# Designing a minibinder for a YbjN domain-containing protein

The target is the YbjN domain-containing protein from [Ruminococcus] lactaris.

Target sequence: MANMTAKMVSAYLTADDFQHTLLGEEEDVIETGMGGLDNIDHLGLYLFFDEDGNYVHIRTKEYVKIPENLKEKIYPVINELNLNFRWCTFVINTDNELIVKMDAILDMDTCGEECKELIYRTVGICDEAYPTIMKALWA

Starting binder sequence: FEEYVMKLLRRLAENAKRGSPADLDALADLVAAHREESKKEPFNRDMMDLLEEFQGYVDRARS

In silico complex, binder last:
């Protein structure tokens, strides 16, 4: 059985001509992305929907890979990013990838619009933070 | 809720009539999902009429 909220969001994105793929055995994951950003060529995202459809978890796909030898150097910068960008979380995962995460409660009456706005906000935050991250890693 | 769904169904149908196979498929899926949901919800004649109309359109467009 397909996840109704994910299906509604996917239908909304389709109607808006916003490229994405509905994935998973329960069709509860949306994979999408945006290109043509100011600082990043392309950024991918996953949207994970709860079984009840009241909550969405957004995570970046292949944002920034952190070399093992630079992890200690980047932690203070990540802390500063988390202080400055209130609506999301910057974290390094166990594969040494810097991930940006955003979680939200969805209203079924506006879920398509909400998810599209959250996609744009997540991408915007990632793009805005990217120069700071690159400077810290390579400057 | 029902007004949001009906608005979305109409958008998908308009796009499908302009030649979008993706919108036709999305319309078909959404109609099917809401027909099942409507069996569990309070009766809404406007919604049921719209679902029946668009099911008919999908059937004709795919034949």

No experiment stands behind the structures or binding outcomes described here; all are computed predictions.

## The binder's second helix and the loop beyond it

Is mutating the binder's alanine 26 to leucine favourable or unfavourable for binding? It is predicted to be strongly unfavourable. In the starting design, Ala26 rests against the target's Thr14, and with leucine there the binder has no reliably predicted position on the target. A likely reason is that this spot has room for a methyl group but not for a long, branched side chain. The starting design remains the parent, the best design so far and the basis for the next trial.

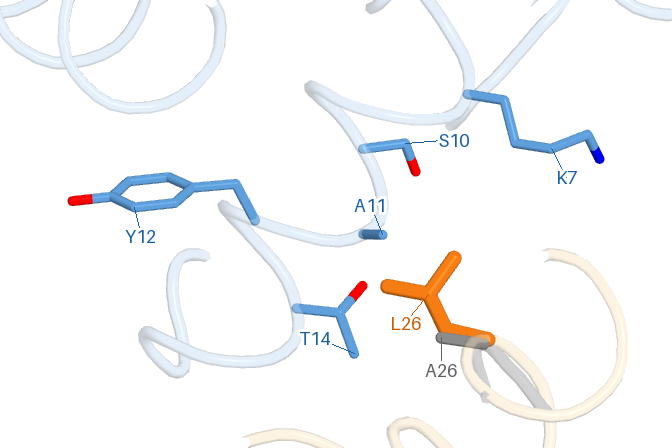
Alanine 26 to leucine is laid onto the parent's pose, with the old side chain in gray, the new one in orange, and target residues Lys7, Ser10, Ala11, Tyr12 and Thr14 in blue. These views use one predicted model apiece and draw its polar contacts as dashes; the description keeps to bonds found in a majority of the models.

Does changing the binder's asparagine 44 to serine improve its affinity for the target? Yes, predicted affinity improves. Neither residue makes a lasting contact with the target from this loop position, so the contacts do not explain the gain. The variant with Ser44 becomes the parent.

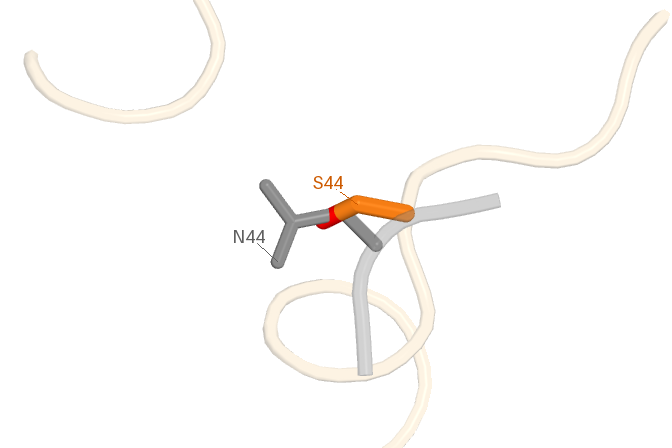
Asparagine 44 to serine is shown, with no target residue close enough to draw.

Does the binder lose or gain affinity on mutating its leucine 30 to valine? It is predicted to lose a great deal. Leu30, on the second helix, lies against the target's Lys7 and Met8, whereas the valine variant yields no dependable model of the complex. Valine is also hydrophobic, but it may be too short to reach the methionine and the nonpolar stem of the lysine, and it is less suited to a helix. Leu30 stays.

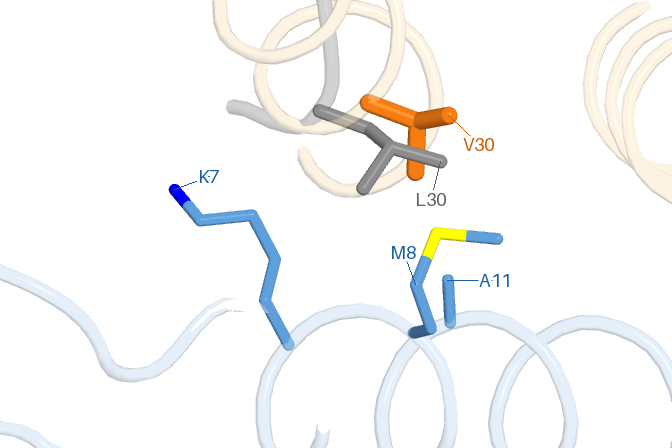
Leucine 30 to valine is shown with target residues Lys7, Met8 and Ala11.

Does changing the binder's aspartate 29 to serine compromise binding relative to the parent? No, the two are predicted to bind about equally. Asp29, on the second helix, only grazes the target's Lys7, while Ser29 forms a hydrogen bond to it. The new bond may simply make up for the lost attraction between opposite charges. The mutation is not carried forward.

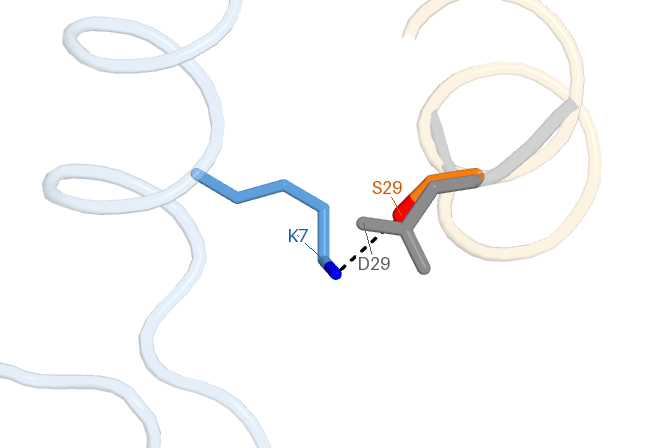
Aspartate 29 to serine is shown with the target's Lys7.

Does mutating its leucine 30 to glutamine make this a better binder? No, it is predicted to be a far worse one. The parent's packing against target Lys7 and Met8 gives way to an uncertain binding arrangement. Glutamine has the reach that valine lacks but ends in a polar amide, which suggests that length alone is not enough here. The parent keeps Leu30.

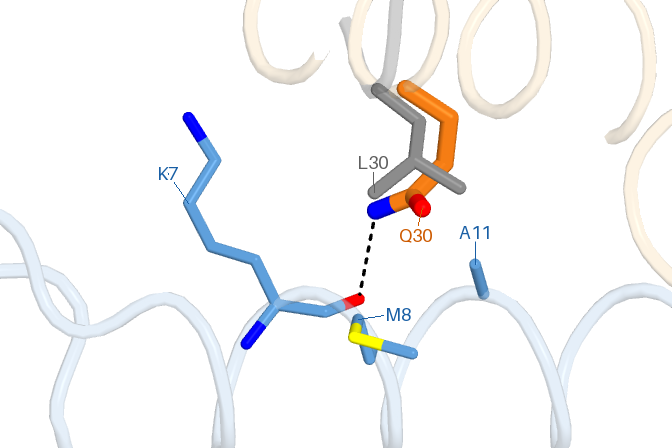
Leucine 30 to glutamine is shown with target residues Lys7, Met8 and Ala11.

What happens to binding when the binder carries leucine 30 to phenylalanine? Predicted binding deteriorates sharply. Leucine fits against target Lys7 and Met8, but the phenylalanine variant cannot be placed with confidence. The ring is nonpolar, yet probably too broad and rigid. Taken together, the valine, glutamine and phenylalanine results suggest that this position depends on leucine's shape as well as its hydrophobicity, and leucine is retained.

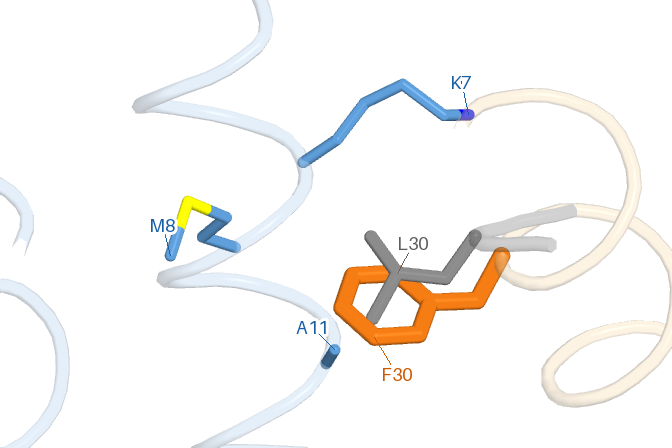
Leucine 30 to phenylalanine is shown with target residues Lys7, Met8 and Ala11.

Is changing the binder's alanine 33 to tyrosine favourable or unfavourable? The prediction is very unfavourable. Ala33, about a helical turn beyond Leu30, nestles against the target's Met4 and Lys7, and no convincing complex emerges with tyrosine. The large ring probably holds apart helices that alanine allows to approach closely. The parent is unchanged.

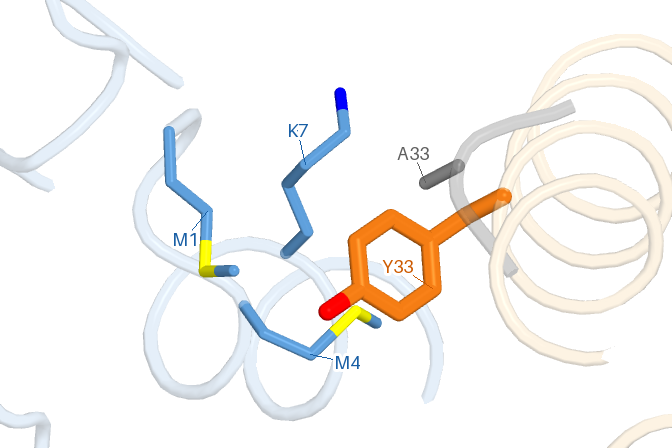
Alanine 33 to tyrosine is shown with target residues Met1, Met4 and Lys7.

Does mutating the binder's aspartate 23 to glutamate improve affinity? No, computed affinity drops steeply. Asp23, early in the second helix, just brushes the target's Thr14 and Ala15, while the glutamate variant has no trustworthy bound position. Such light contacts do not explain so large a loss. One possibility is that the longer side chain carries its negative charge nearer to the target's Asp16 and Asp17. Glutamate is set aside.

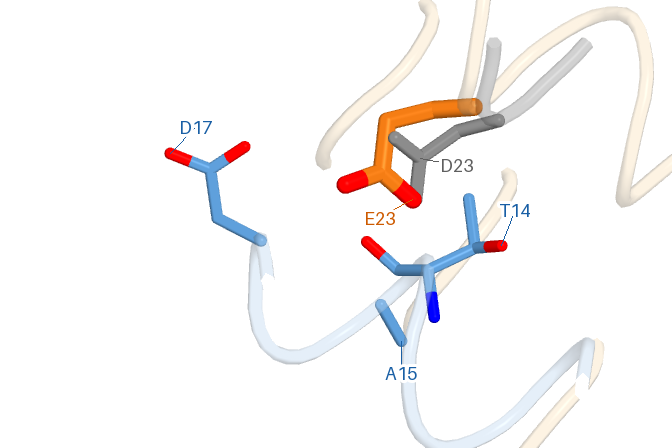
Aspartate 23 to glutamate is shown with target residues Thr14, Ala15 and Asp17.

Does the binder lose or gain affinity on changing its lysine 40 to tyrosine? It loses affinity in the prediction. At this position, late in the second helix, neither side chain holds a consistent contact with the target, so the contacts leave the loss unexplained. Lys40 is kept.

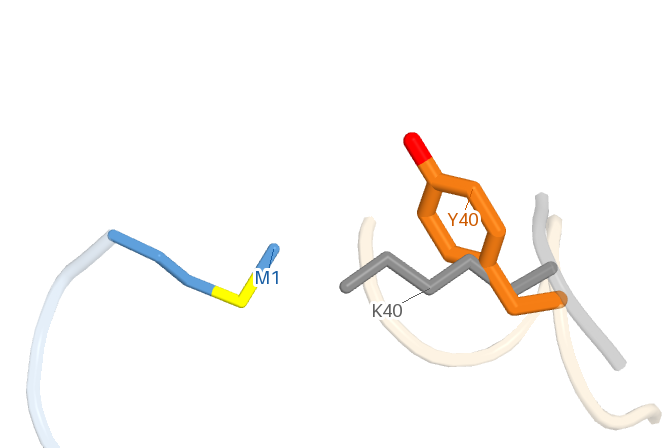
Lysine 40 to tyrosine is shown with the target's Met1.

Does mutating the binder's aspartate 23 to asparagine compromise binding? No, it is a predicted improvement. Like the aspartate, Asn23 touches target Thr14 and Ala15 only lightly, so no new contact accounts for the gain. Asparagine keeps roughly the same size while shedding the charge, which may ease repulsion from the target's Asp16 and Asp17. That reading also fits the glutamate result. The new parent carries Asn23 and Ser44.

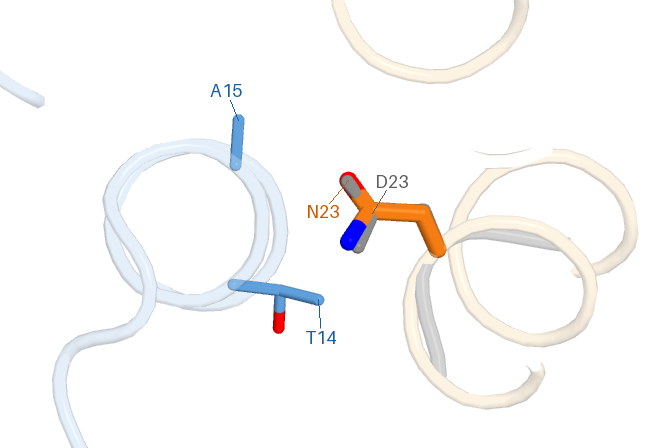
Aspartate 23 to asparagine is shown with target residues Thr14 and Ala15.

Does changing its aspartate 25 to asparagine make this a better binder? No, predicted binding is much the same. Neither residue engages the target steadily from this spot on the second helix. Removing a negative charge therefore seems to help only in particular places. The parent keeps Asp25.

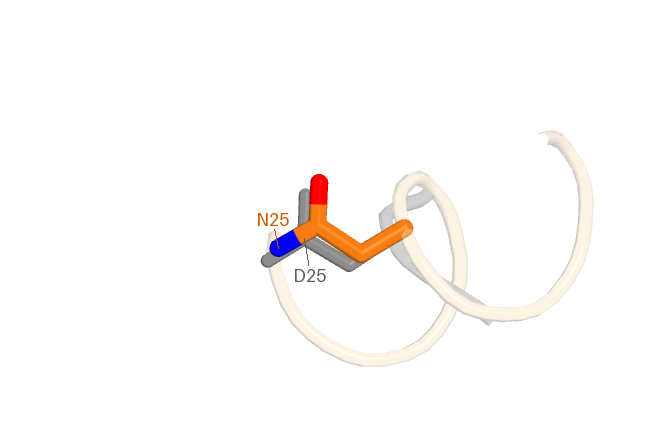
Aspartate 25 to asparagine is shown, with no target residue near enough to draw.

## The patch around the target's Met4 and Met8

What happens to binding when the binder carries tyrosine 4 to histidine? Binding is expected to deteriorate. From the first helix, Tyr4 lies against the target's Met8, Asp109, Thr110 and Glu113, and forms hydrogen bonds to Glu113 and to the backbone of target Gly112. His4 keeps only the contact with Asp109. Its smaller ring, lacking tyrosine's hydroxyl, probably cannot span the site and reach those polar partners. Tyr4 stays.

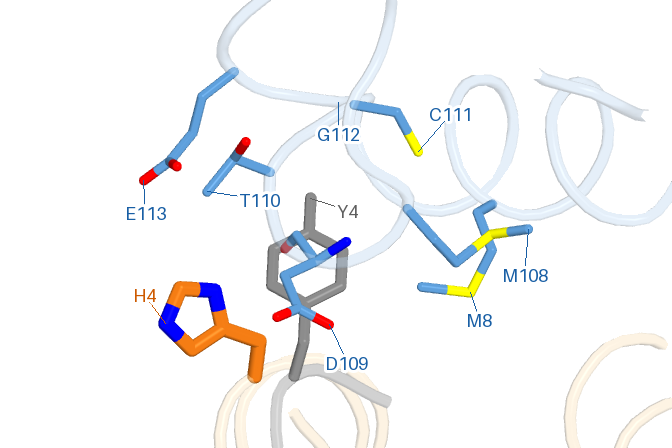
Tyrosine 4 to histidine is shown with the target's Met8 and its stretch from Met108 to Glu113.

Is mutating the binder's histidine 34 to phenylalanine favourable or unfavourable? It is predicted to be favourable. His34, on the second helix, meets the target's Met4, while Phe34 lies against both Met4 and Met8. Methionine's flexible, sulfur-containing side chain suits a nonpolar aromatic ring, so fuller coverage of this hydrophobic patch plausibly explains the gain. Phe34 joins Asn23 and Ser44 in the parent.

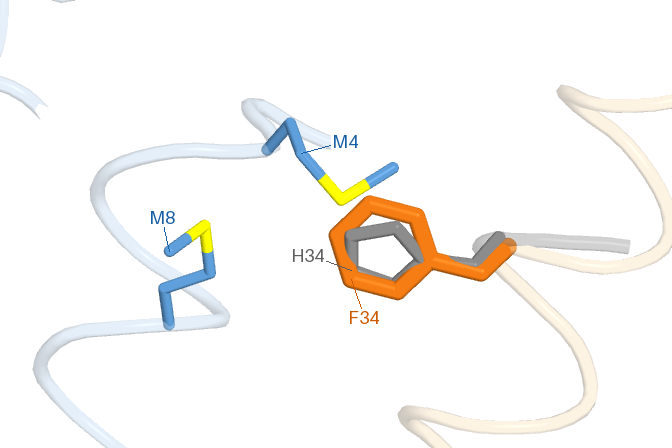
Histidine 34 to phenylalanine is shown with target residues Met4 and Met8.

Does changing the binder's alanine 33 to lysine improve affinity? No, modelled affinity falls a long way. Lys33 keeps alanine's contacts with target Met4 and Lys7 and adds a hydrogen bond to the backbone of target Ala2, so the contacts alone do not explain the drop. Since tyrosine also fares badly here, crowding is a likely cause, perhaps compounded by a positive charge beside the target's Lys7. Ala33 is retained.

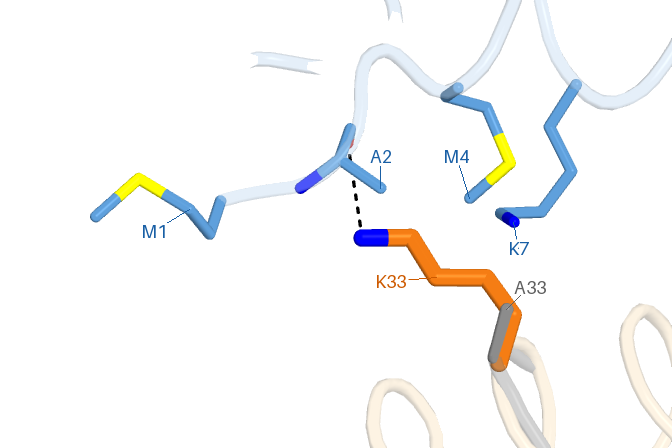
Alanine 33 to lysine is shown with target residues Met1, Ala2, Met4 and Lys7.

## The outskirts of the interface

Does the binder lose or gain affinity on mutating its phenylalanine 43 to tyrosine? The prediction shows no real gain or loss. This loop residue has no stable contact with the target in either form, so the added hydroxyl appears to find no partner there. The parent keeps Phe43.

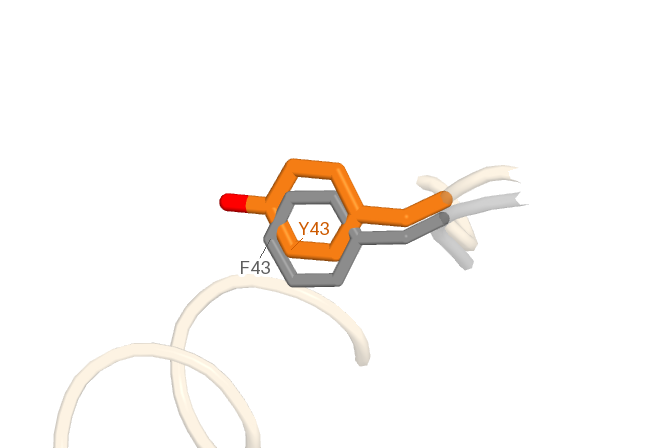
Phenylalanine 43 to tyrosine is shown, with no target residue close enough to draw.

Does changing the binder's glutamate 14 to alanine compromise binding? No, predicted binding roughly matches the parent's. Neither residue keeps up a contact with the target, and both suit a helix, so the first helix probably accepts either. Glu14 stays.

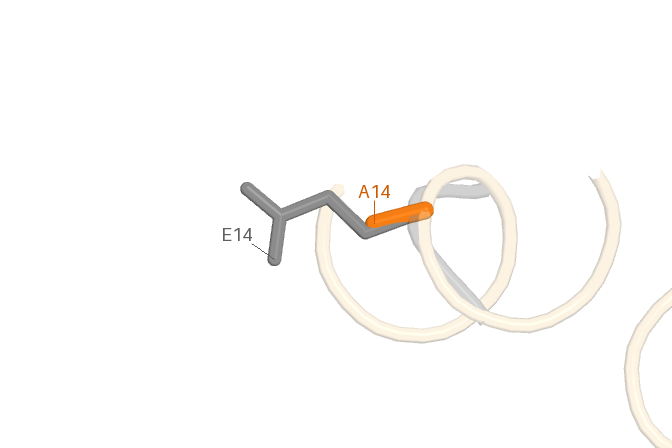
Glutamate 14 to alanine is shown, with no target residue near enough to draw.

## The whole interface

The best design combines asparagine 44 to serine, aspartate 23 to asparagine and histidine 34 to phenylalanine. It is predicted to bind far better than the starting design, and its interface is modelled with confidence.

Final binder sequence: FEEYVMKLLRRLAENAKRGSPANLDALADLVAAFREESKKEPFSRDMMDLLEEFQGYVDRARS

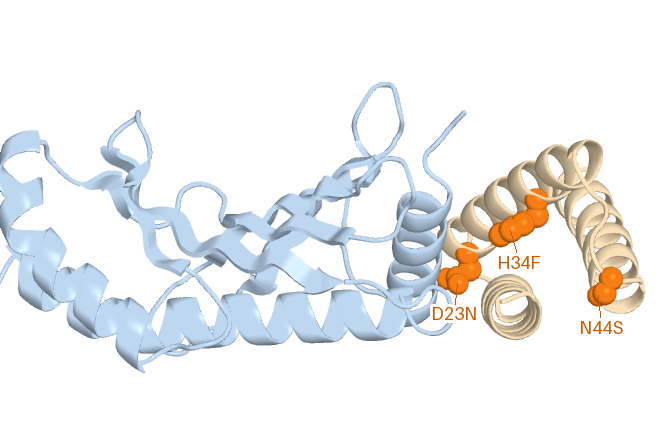
The final complex is shown with the target in pale blue, the binder in pale orange, and the side chains that differ from the start as orange spheres.

The predictions favour a binder that surrounds the target's Met8 with hydrophobic side chains: Phe1, Tyr4, Val5 and Leu8 in and just before the first helix, and Leu30 and Phe34 on the second. Position 4 does better with tyrosine than histidine, position 34 does better with phenylalanine than histidine, and position 30 prefers leucine to the shorter, polar and aromatic alternatives tried.

Other modelled contacts extend the interface, though no trial tests them. The binder's Leu12 rests on target Ala11 and Ala15, and its Arg11 forms a salt bridge with target Asp16. Hydrogen bonds link the binder's Asn15 to the backbone of target Ala15, and its Phe1 to target Asp109.

Where the second helix approaches the target, the predictions favour small alanines at binder positions 26 and 33, and a neutral asparagine at 23, which rests on target Thr14 in the final model. Outside the contact surface they prefer serine to asparagine at 44 and lysine to tyrosine at 40, for reasons that remain unclear. They weigh most heavily against replacing Leu30, lengthening the acidic side chain at 23, and adding bulk at 26 or 33, even when that bulk brings a new hydrogen bond.